Target, the antirestriction protein ArdA from Bacillales: MEVRIYVANLAKYNEGKLVGKWLTLPLRSEELEERLKQILGEDEEYAIHDYEAPFSINEYDDVFAINEAAAVLARYDSRVVIALCECVDNVEEVVRLLESGDYSVYFDVDNLCDVAAEMIDEGCFGSVPSSLVYYIDYESIARDLKMDGWHMNYELRVAVRRHS

Starting binder, a nanobody: QLQLVESGGGLVQAGGSLRLSCTASGRPFIAGWFRQGPGKEREFVARINWRADSAYYADSVKGRFTISRDNAKNTLYLQMNSLKSEDTAVYYCAAITPPRDYEDDPFDSWGKGTRVTVSS

Predicted structure:
């Protein structure tokens, strides 16, 4: 998972000039400071005029705060990070969930029926007699899982649910 | 390179309004409008960053024209108000494709243009 931002020199932008660079985050704080000085020269203000990230970035966001978040996100499985960002559009909350472990995840699933099957195998619904296994209504369970806040990323084959 | 298709050109009386559209085949970094009047060189009109609200306008159109975009449709718009005869031109959609480090980058994708005629 990659966090990239285009940082523009705002003074030059307001003069009709396109002065800026793409930065790949995270960077060490000292390196980020140096990159900003190279972009700004004698000018003082920047703006984020484009980005590629699993979370929303606003034009006037603090690049150091984004860099800190990116450093935390880089320590976790990118499938989990991306899936949580899809259901929680607030990177500070995603960071909190990741650091506290206040979420559940299933890997290598193609849909919520697969999640339901794994939950049954783990005993989340108690024991199921082998004679009744073929009668399980997985789609009804999957609908309940979705209503309970389970989010599926079909491309990454991962399901997550934030805890409240 | 992006494919850019303009629409919305036509004949309008001075003081009137017209809205141009441009559909792109993919996401640009920056998209904008240029125009070329009869016997003139192509000139810049306006540009907008695709994932930011920042826009920049030529002095000749400030306060009269508004550039906007709809990212879900990959569509760029130019709302032209208080039109003058000197606004008569072929209007071109243009884009800068991502992602490159730019300090003075030219637009690299261009539409075929749509004609706007402002009658007196």
């Amino acid at each position: 998972m990659e966090v990239r931002i285009y940082v523009a020199n705002l003074a030059k932008y307001n003069e009709g000039k396109l002065v800026g660079k793409w930065l790949t985050l995270p960077l060490r704080s000292e390196e980020l400071e140096e990159r900003l000085k190279q972009i700004l020269g004698e000018d003082e203000e920047y703006a984020i005029h484009d980005y590629e990230a699993p979370f929303s970035i606003n034009e006037y966001d603090d690049v150091f705060a984004i860099n800190e978040a990116a450093a935390v996100l880089a320590r976790y499985d990118s499938r989990v990070v991306i899936a949580l960002c899809e259901c929680v559009d607030n990177v500070e909350e995603v960071v909190r969930l990741l650091e506290s472990g206040d979420y559940s995840v299933y890997f290598d699933v193609d849909n919520l029926c697969d999640v339901a099957a794994e939950m049954i195998d783990e005993g989340c619904f108690g024991s199921v007699p082998s004679s009744l296994v073929y009668y399980i209504d997985y789609e009804s369970i999957a609908r309940d899982l979705k209503m309970d806040g389970w989010h599926m990323n079909y491309e990454l084959r991962v399901a997550v649910r934030r805890h409240s | 390179q992006l494919q850019l298709v303009e629409s919305g050109g036509g004949l309008v009386q001075a003081g009137g309004s017209l809205r141009l559209s441009c559909t792109a085949s993919g996401r640009p970094f920056i998209a904008g409008w240029f125009r070329q009047g009869p016997g003139k060189e192509r000139e810049f009109v306006a540009r907008i960053n695709w994932r930011a609200d920042s826009a920049y306008y030529a002095d000749s159109v400030k306060g009269r024209f508004t550039i906007s975009r709809d990212n879900a449709k990959n569509t760029l718009y130019l709302q032209m108000n208080s039109l003058k005869s000197e606004d008569t031109a072929v209007y071109y959609c243009a884009a800068i494709t991502p992602p490159r480090d730019y300090e003075d980058d030219p637009f690299d994708s261009w539409g075929k243009g749509t004609r706007v005629t402002v009658s007196s």

The site lay across two neighboring parts of ArdA. One ran from Tyr13 through a loop bearing Leu18 to Lys21 and Trp22. The other comprised the strand from His49 to Glu52, with Tyr6 and the loop residue Glu59 nearby. Numbering is sequential along each chain and follows no antibody scheme. All structures and binding outcomes here were computed, and none was measured.

The first variant carried Tyr102→Gly in the binder's CDR3 loop and scored level with the starting design, which remained the incumbent. The tyrosine had only grazed target Tyr6, Leu18, Val19 and Gly20, and glycine stayed marginally near Leu18 and Gly20. The ring apparently contributed little in this pose.

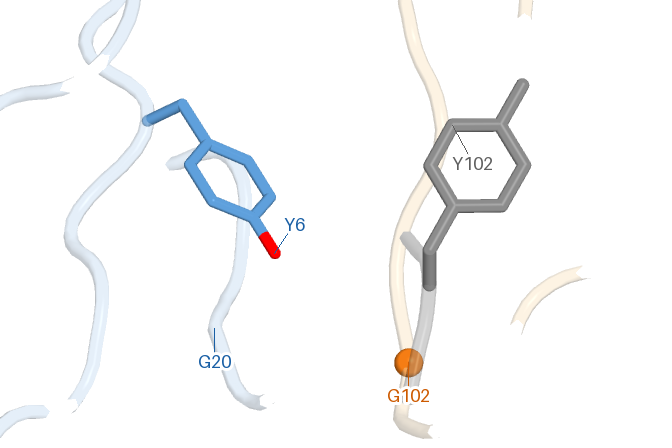
Tyr102→Gly, with the old side chain in gray, the new residue in orange, and target Tyr6 and Gly20 in blue. Each close-up shows one of several predicted models, with close polar atoms joined by dashes; the discussion ignores those that don't recur across predictions.

Asp53→Ser in CDR2, together with Ile96→Pro in CDR3, gave a predicted loss. The backbone of Asp53 had hydrogen-bonded to target Glu59, while Ile96 had brushed target Leu18. The variant could not be placed reliably on ArdA. Proline restricts the backbone and may have distorted CDR3, but neither mutation was tested alone.

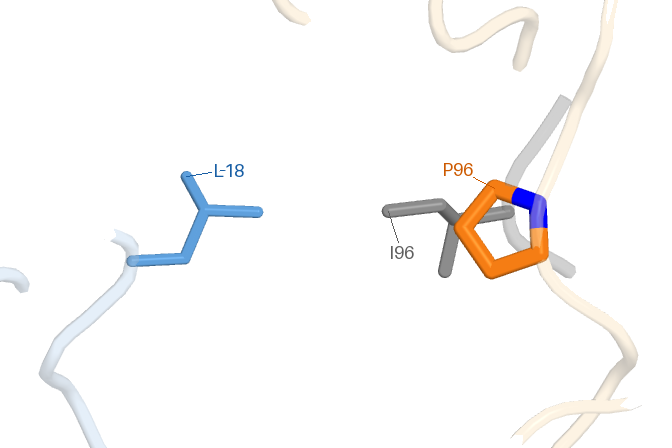
Ile96→Pro near target Leu18, with the variant laid onto the earlier design's pose.

With Glu103→His in CDR3, predicted binding was essentially unchanged. The glutamate had formed a salt bridge with target Lys21 and a backbone-to-backbone hydrogen bond with target Leu18, whereas histidine held no persistent contact. Binder Asp101 also left Lys21, and binder Tyr56 gained packing against target Tyr13. The charge pair appeared dispensable.

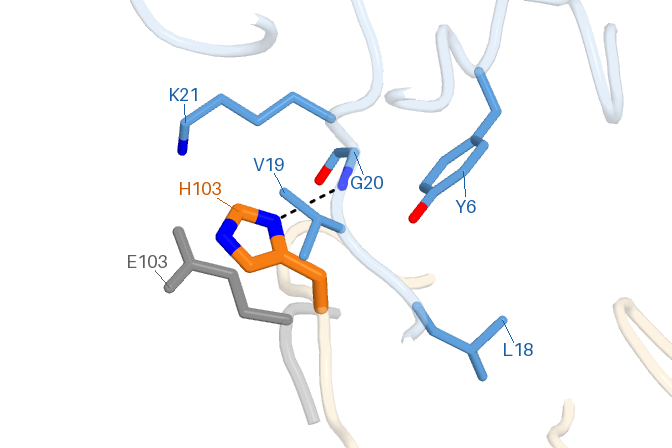
Glu103→His with target Tyr6, Leu18, Val19, Gly20 and Lys21.

Tyr56→Asp, at the far end of CDR2, was computed to be unfavorable. The ring had rested against target Glu15 and Gly16, and without it no dependable binding mode emerged. Aspartate offers much less packing surface and would bring a negative charge toward Glu15, either of which could explain the loss.

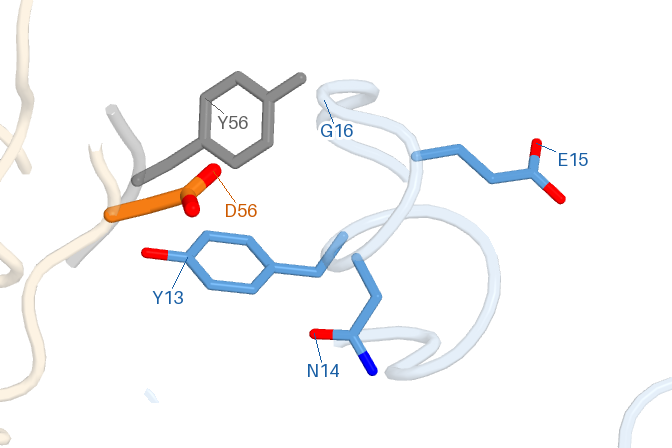
Tyr56→Asp beside target Tyr13, Asn14, Glu15 and Gly16.

The CDR3 pair Glu103→Asp and Asp104→Asn scored about even with the incumbent. The shorter acid at 103 gave up the salt bridge to target Lys21 and the backbone bond to target Leu18, and merely skimmed that stretch. Binder residue 104 was at the fringe of Leu18 before and after. Again, losing the Lys21 pairing had no evident cost.

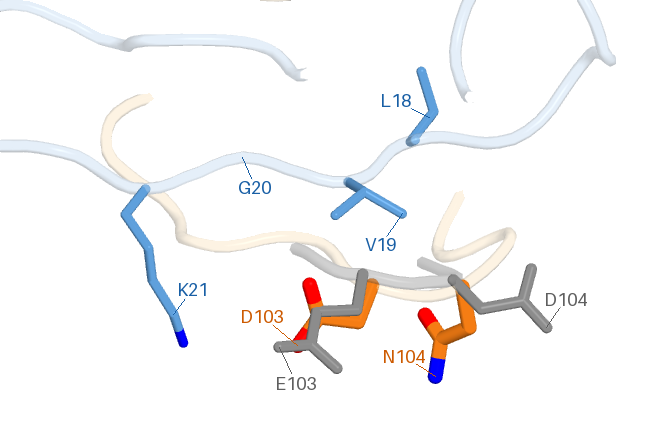
Glu103→Asp and Asp104→Asn along target Leu18 to Lys21.

Arg27→Val in CDR1 weakened predicted binding. The arginine had made salt bridges to target Asp50 and Glu52, and the valine variant had no well-defined placement. Valine cannot pair with these acids, and its branched, nonpolar side chain might also suit the binder's loop poorly. This variant could not separate those effects.

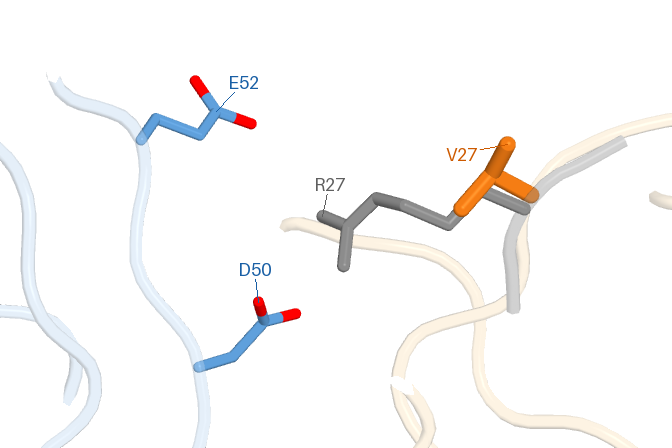
Arg27→Val with target Asp50 and Glu52.

Arg47→Ser, at the base of CDR2, scored below the incumbent. Arginine had lain against target Leu18, and with serine the model settled on no convincing complex. Arginine's long side chain can supply packing as well as charge, and serine was probably too short to cover the leucine.

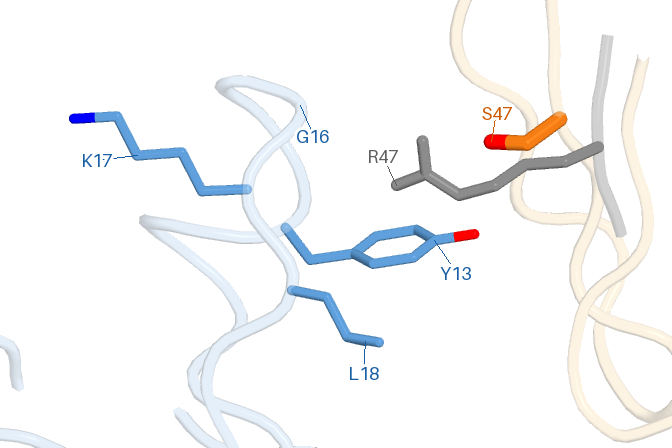
Arg47→Ser with target Tyr13, Gly16, Lys17 and Leu18.

Arg27→Asn was computed to be neutral. The salt bridges from this position to target Asp50 and Glu52 disappeared, and asparagine found no lasting partner. However, binder Arg51 took up a salt bridge with Asp50 while losing its bond to the backbone of target Tyr51, and binder Tyr56 gained packing on target Asn14. A positive charge at 27 was therefore not essential. The valine result more likely reflected shape, lack of polarity or a failure to compensate in this way.

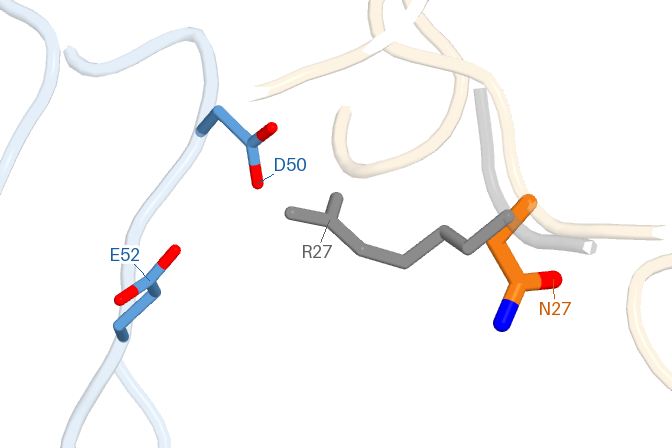
Arg27→Asn with target Asp50 and Glu52.

Ala52→Phe in CDR2 produced a large predicted gain and replaced the starting design as the incumbent. Alanine had reached target His49 and Glu59. The phenyl ring kept those contacts and extended to target Ile48, Tyr51 and Asn58, apparently filling a space between strand and loop that a methyl group left mostly empty.

The surroundings adjusted too. Binder Arg47 packed against target Tyr13 and bonded to its backbone, and binder Asn49 bonded to the backbone of target His49. The gain came despite losing the salt bridge from binder Arg27 to target Glu52, and hydrogen bonds from binder Arg51 and Asp53 to target Tyr51 and Glu59, respectively.

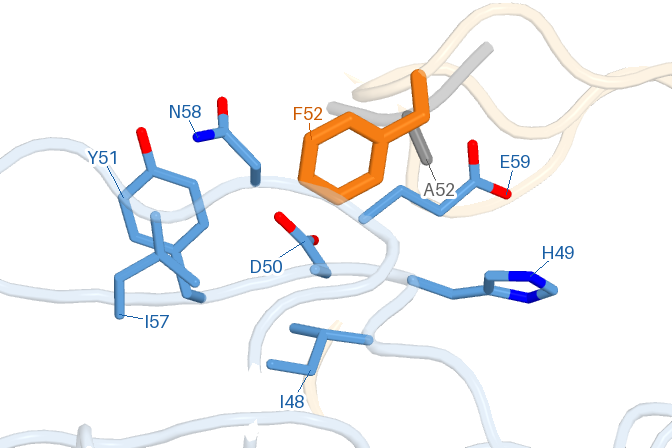
Ala52→Phe among target Ile48 to Tyr51 and Ile57 to Glu59.

Ser54→Ile in CDR2 and Pro99→Ala in CDR3 together scored above the incumbent, and both were carried forward with Phe52. Serine had made a hydrogen bond through its backbone to target Tyr13, whereas isoleucine packed against that residue. Alanine lay against target Trp22, as proline had. Binder Arg51 regained its bond to target Tyr51, and binder Tyr102 bonded to the backbone of target Leu18. Meanwhile binder Arg47 released Tyr13, and binder Tyr56 lost a bond to the backbone of target Glu15. Added nonpolar surface or a less constrained CDR3 could have helped, but the credit could not be divided.

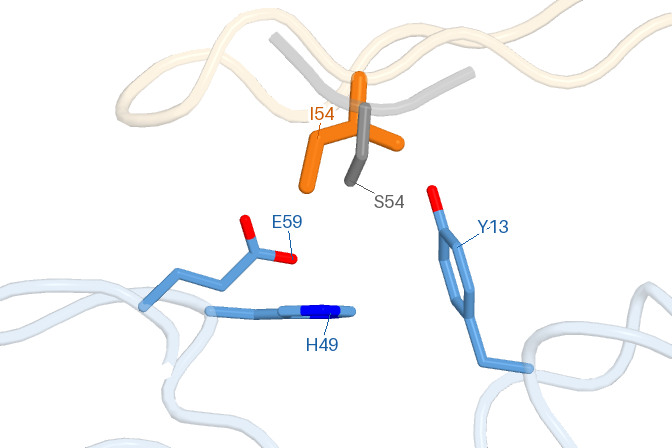
Ser54→Ile with target Tyr13, His49 and Glu59.

For Asp101→Glu in CDR3, predicted binding was weaker. Aspartate had packed against target Trp22 and hydrogen-bonded to its backbone, and glutamate kept neither contact. Binder Tyr102 also lost its bonds to target Tyr6 and Leu18, as did binder Arg51 its regained bond to target Tyr51. Since the charge was the same, the extra methylene probably spoiled a close geometric fit.

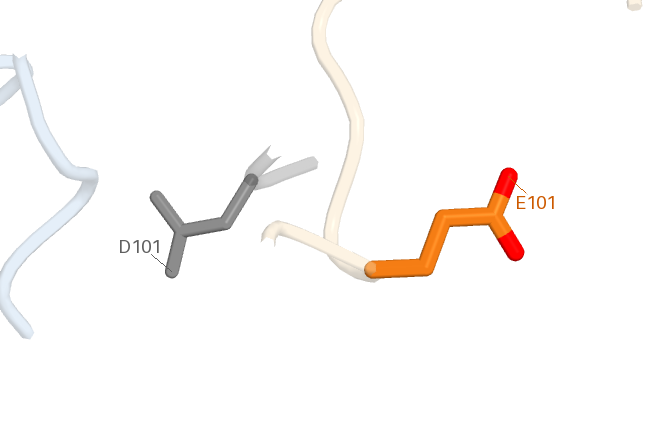
Asp101→Glu, with the old binder laid onto the new pose.

Asp104→Asn, this time alone, made no appreciable difference to predicted binding and was not kept. Neither side chain engaged the target consistently, which suggested that this charge lay outside the working interface.

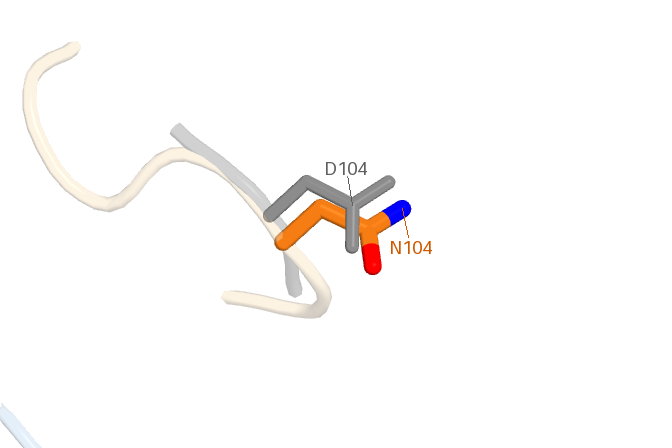
Asp104→Asn, with no target residue close enough to be drawn.

Asn49→Thr in CDR2 scored on a par with the incumbent, which stayed in place. The hydrogen bond to the backbone of target His49 gave way to packing against target Tyr13 and His49. Binder Ile54 picked up contacts with the same residues, while binder Arg51 lost a bond to target Tyr51. This looked like an even trade of polar bonding for packing.

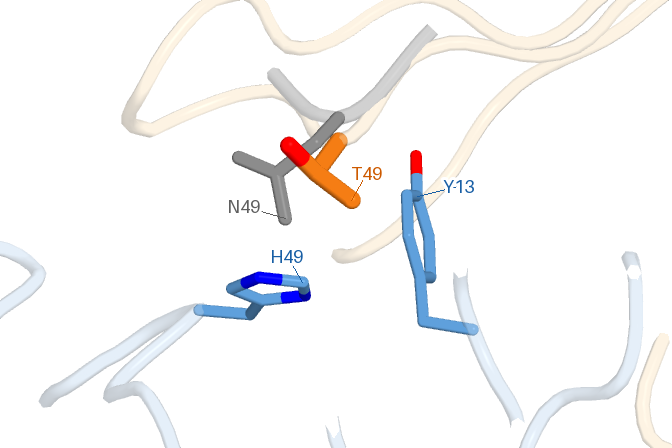
Asn49→Thr with target Tyr13 and His49.

Pro106→Thr, late in CDR3, came out as a predicted loss. Proline had only slight contact with target Leu18, and threonine had no stable contact, so direct interactions explained little. Binder Tyr102 lost its bonds to target Tyr6 and Leu18, and binder Arg51 a bond to target Tyr51, although Arg51 and binder Ile54 gained other contacts. The proline may have held CDR3 in a shape that positioned Tyr102.

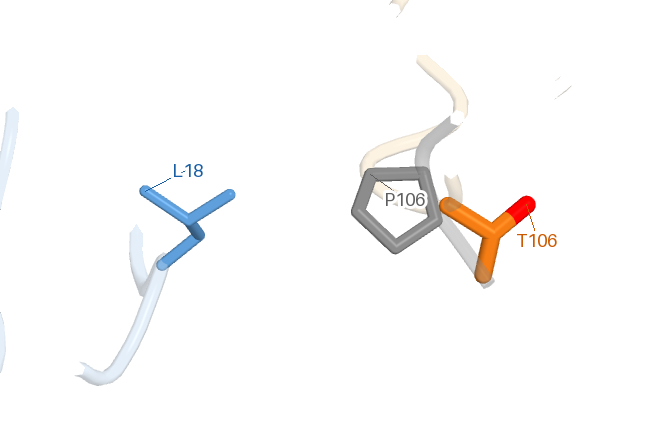
Pro106→Thr near target Leu18.

Phe52→Ala combined with Pro98→His in CDR3 scored far below the incumbent. The ring's packing across target Ile48, His49, Tyr51, Asn58 and Glu59 was removed, and no reliable complex was predicted. Pro98 had only skirted target Trp22, Asp50 and Glu52. Given the large effect of Phe52 alone earlier, its removal was the likely main cause, though histidine may have added to the damage.

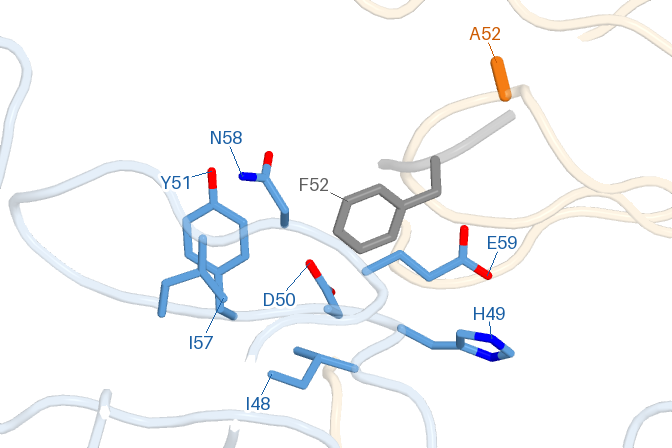
Phe52→Ala among target Ile48 to Tyr51 and Ile57 to Glu59, with the variant laid onto the earlier design's pose.

Arg27→Asn with Ala99→Trp was computed to be unfavorable. Binder position 27 lost its salt bridge to target Asp50. Where alanine had sat against target Trp22, tryptophan packed against target Arg4 and Glu52 and hydrogen-bonded to the latter. Bonds from binder Arg51 to target Tyr51 and from binder Tyr102 to target Leu18 were lost. The bulky ring may have displaced CDR3, but Asn27 had been neutral only in the starting design and could not be cleared of blame here.

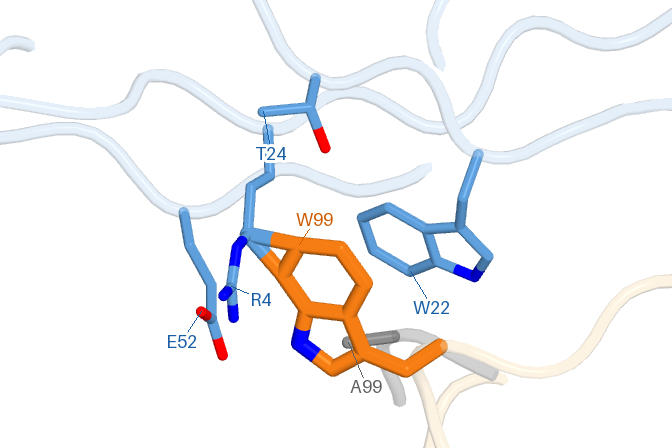
Ala99→Trp with target Arg4, Trp22, Thr24 and Glu52.

Phe29→His in CDR1 and Phe52→Tyr in CDR2 together made predicted binding weaker. His29 preserved the packing against target Tyr6, His49 and Asp50 and added a hydrogen bond to Asp50. Tyr52 likewise kept its predecessor's neighbors and added a bond to the backbone of target Ile57. Elsewhere, binder Ala99 left target Trp22, and the contacts of binder Arg51 and Ile54 shifted. Polar groups must shed water to enter an interface, and the new bonds may not have repaid that cost, though neither mutation was isolated.

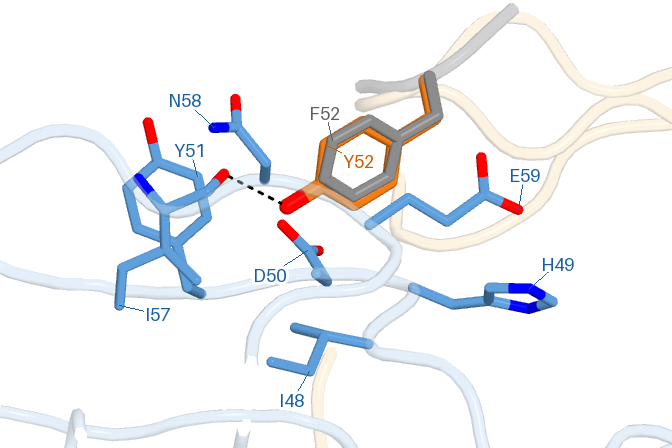
Phe52→Tyr among target Ile48 to Tyr51 and Ile57 to Glu59.

Asn49→Ile strengthened predicted binding and became the incumbent. Like threonine, isoleucine exchanged the bond to the backbone of target His49 for packing against target Tyr13 and His49. Binder Ile54 came away from Tyr13, and binder Arg51 lost a bond to target Tyr51. Threonine had reached the same partners without a gain, so the larger, wholly nonpolar side chain plausibly covered those rings more effectively.

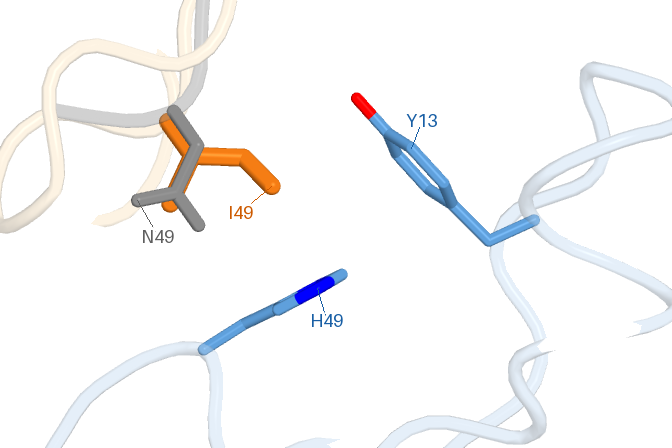
Asn49→Ile with target Tyr13 and His49.

The best design overall carried Asn49→Ile, Ala52→Phe, Ser54→Ile and Pro99→Ala. It scored far above the start, and its interface was predicted with confidence.

Final sequence: QLQLVESGGGLVQAGGSLRLSCTASGRPFIAGWFRQGPGKEREFVARIIWRFDIAYYADSVKGRFTISRDNAKNTLYLQMNSLKSEDTAVYYCAAITPARDYEDDPFDSWGKGTRVTVSS

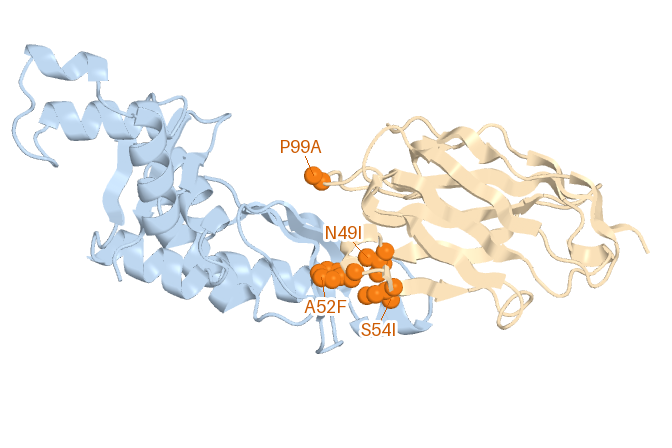
The whole final complex, with the target in pale blue, the binder in pale orange, and side chains that differ from the start as orange spheres.

Against ArdA, the predictions favored nonpolar packing from CDR2 above all. The clearest preferences were phenylalanine at binder position 52, against target His49, Tyr51, Asn58 and Glu59, and isoleucine at binder position 49, against target Tyr13 and His49. Binder Ile54 and Ala99, which ended on target Glu59 and Trp22, were supported only as a pair. Around this core, the predictions favored keeping the binder's long Arg47 over target Leu18, its aromatic Tyr56 on target Gly16, its short Asp101 at target Trp22, and its Pro106, probably for loop shape. Binder Phe29 packed beside target Asp50, which paired with binder Arg27 and Arg51.

The changes to avoid in the binder were valine at 27, serine at 47, aspartate at 56, glutamate at 101, threonine at 106 and a return to alanine at 52. More polar rings at 29 and 52, proline at 96 and tryptophan at 99 were suspect, though tested only in combination. Charges at 103 and 104 mattered little, and added hydrogen bonds did not guarantee a gain. Predicted binding responded best to well-fitted hydrophobic side chains around the target's His49.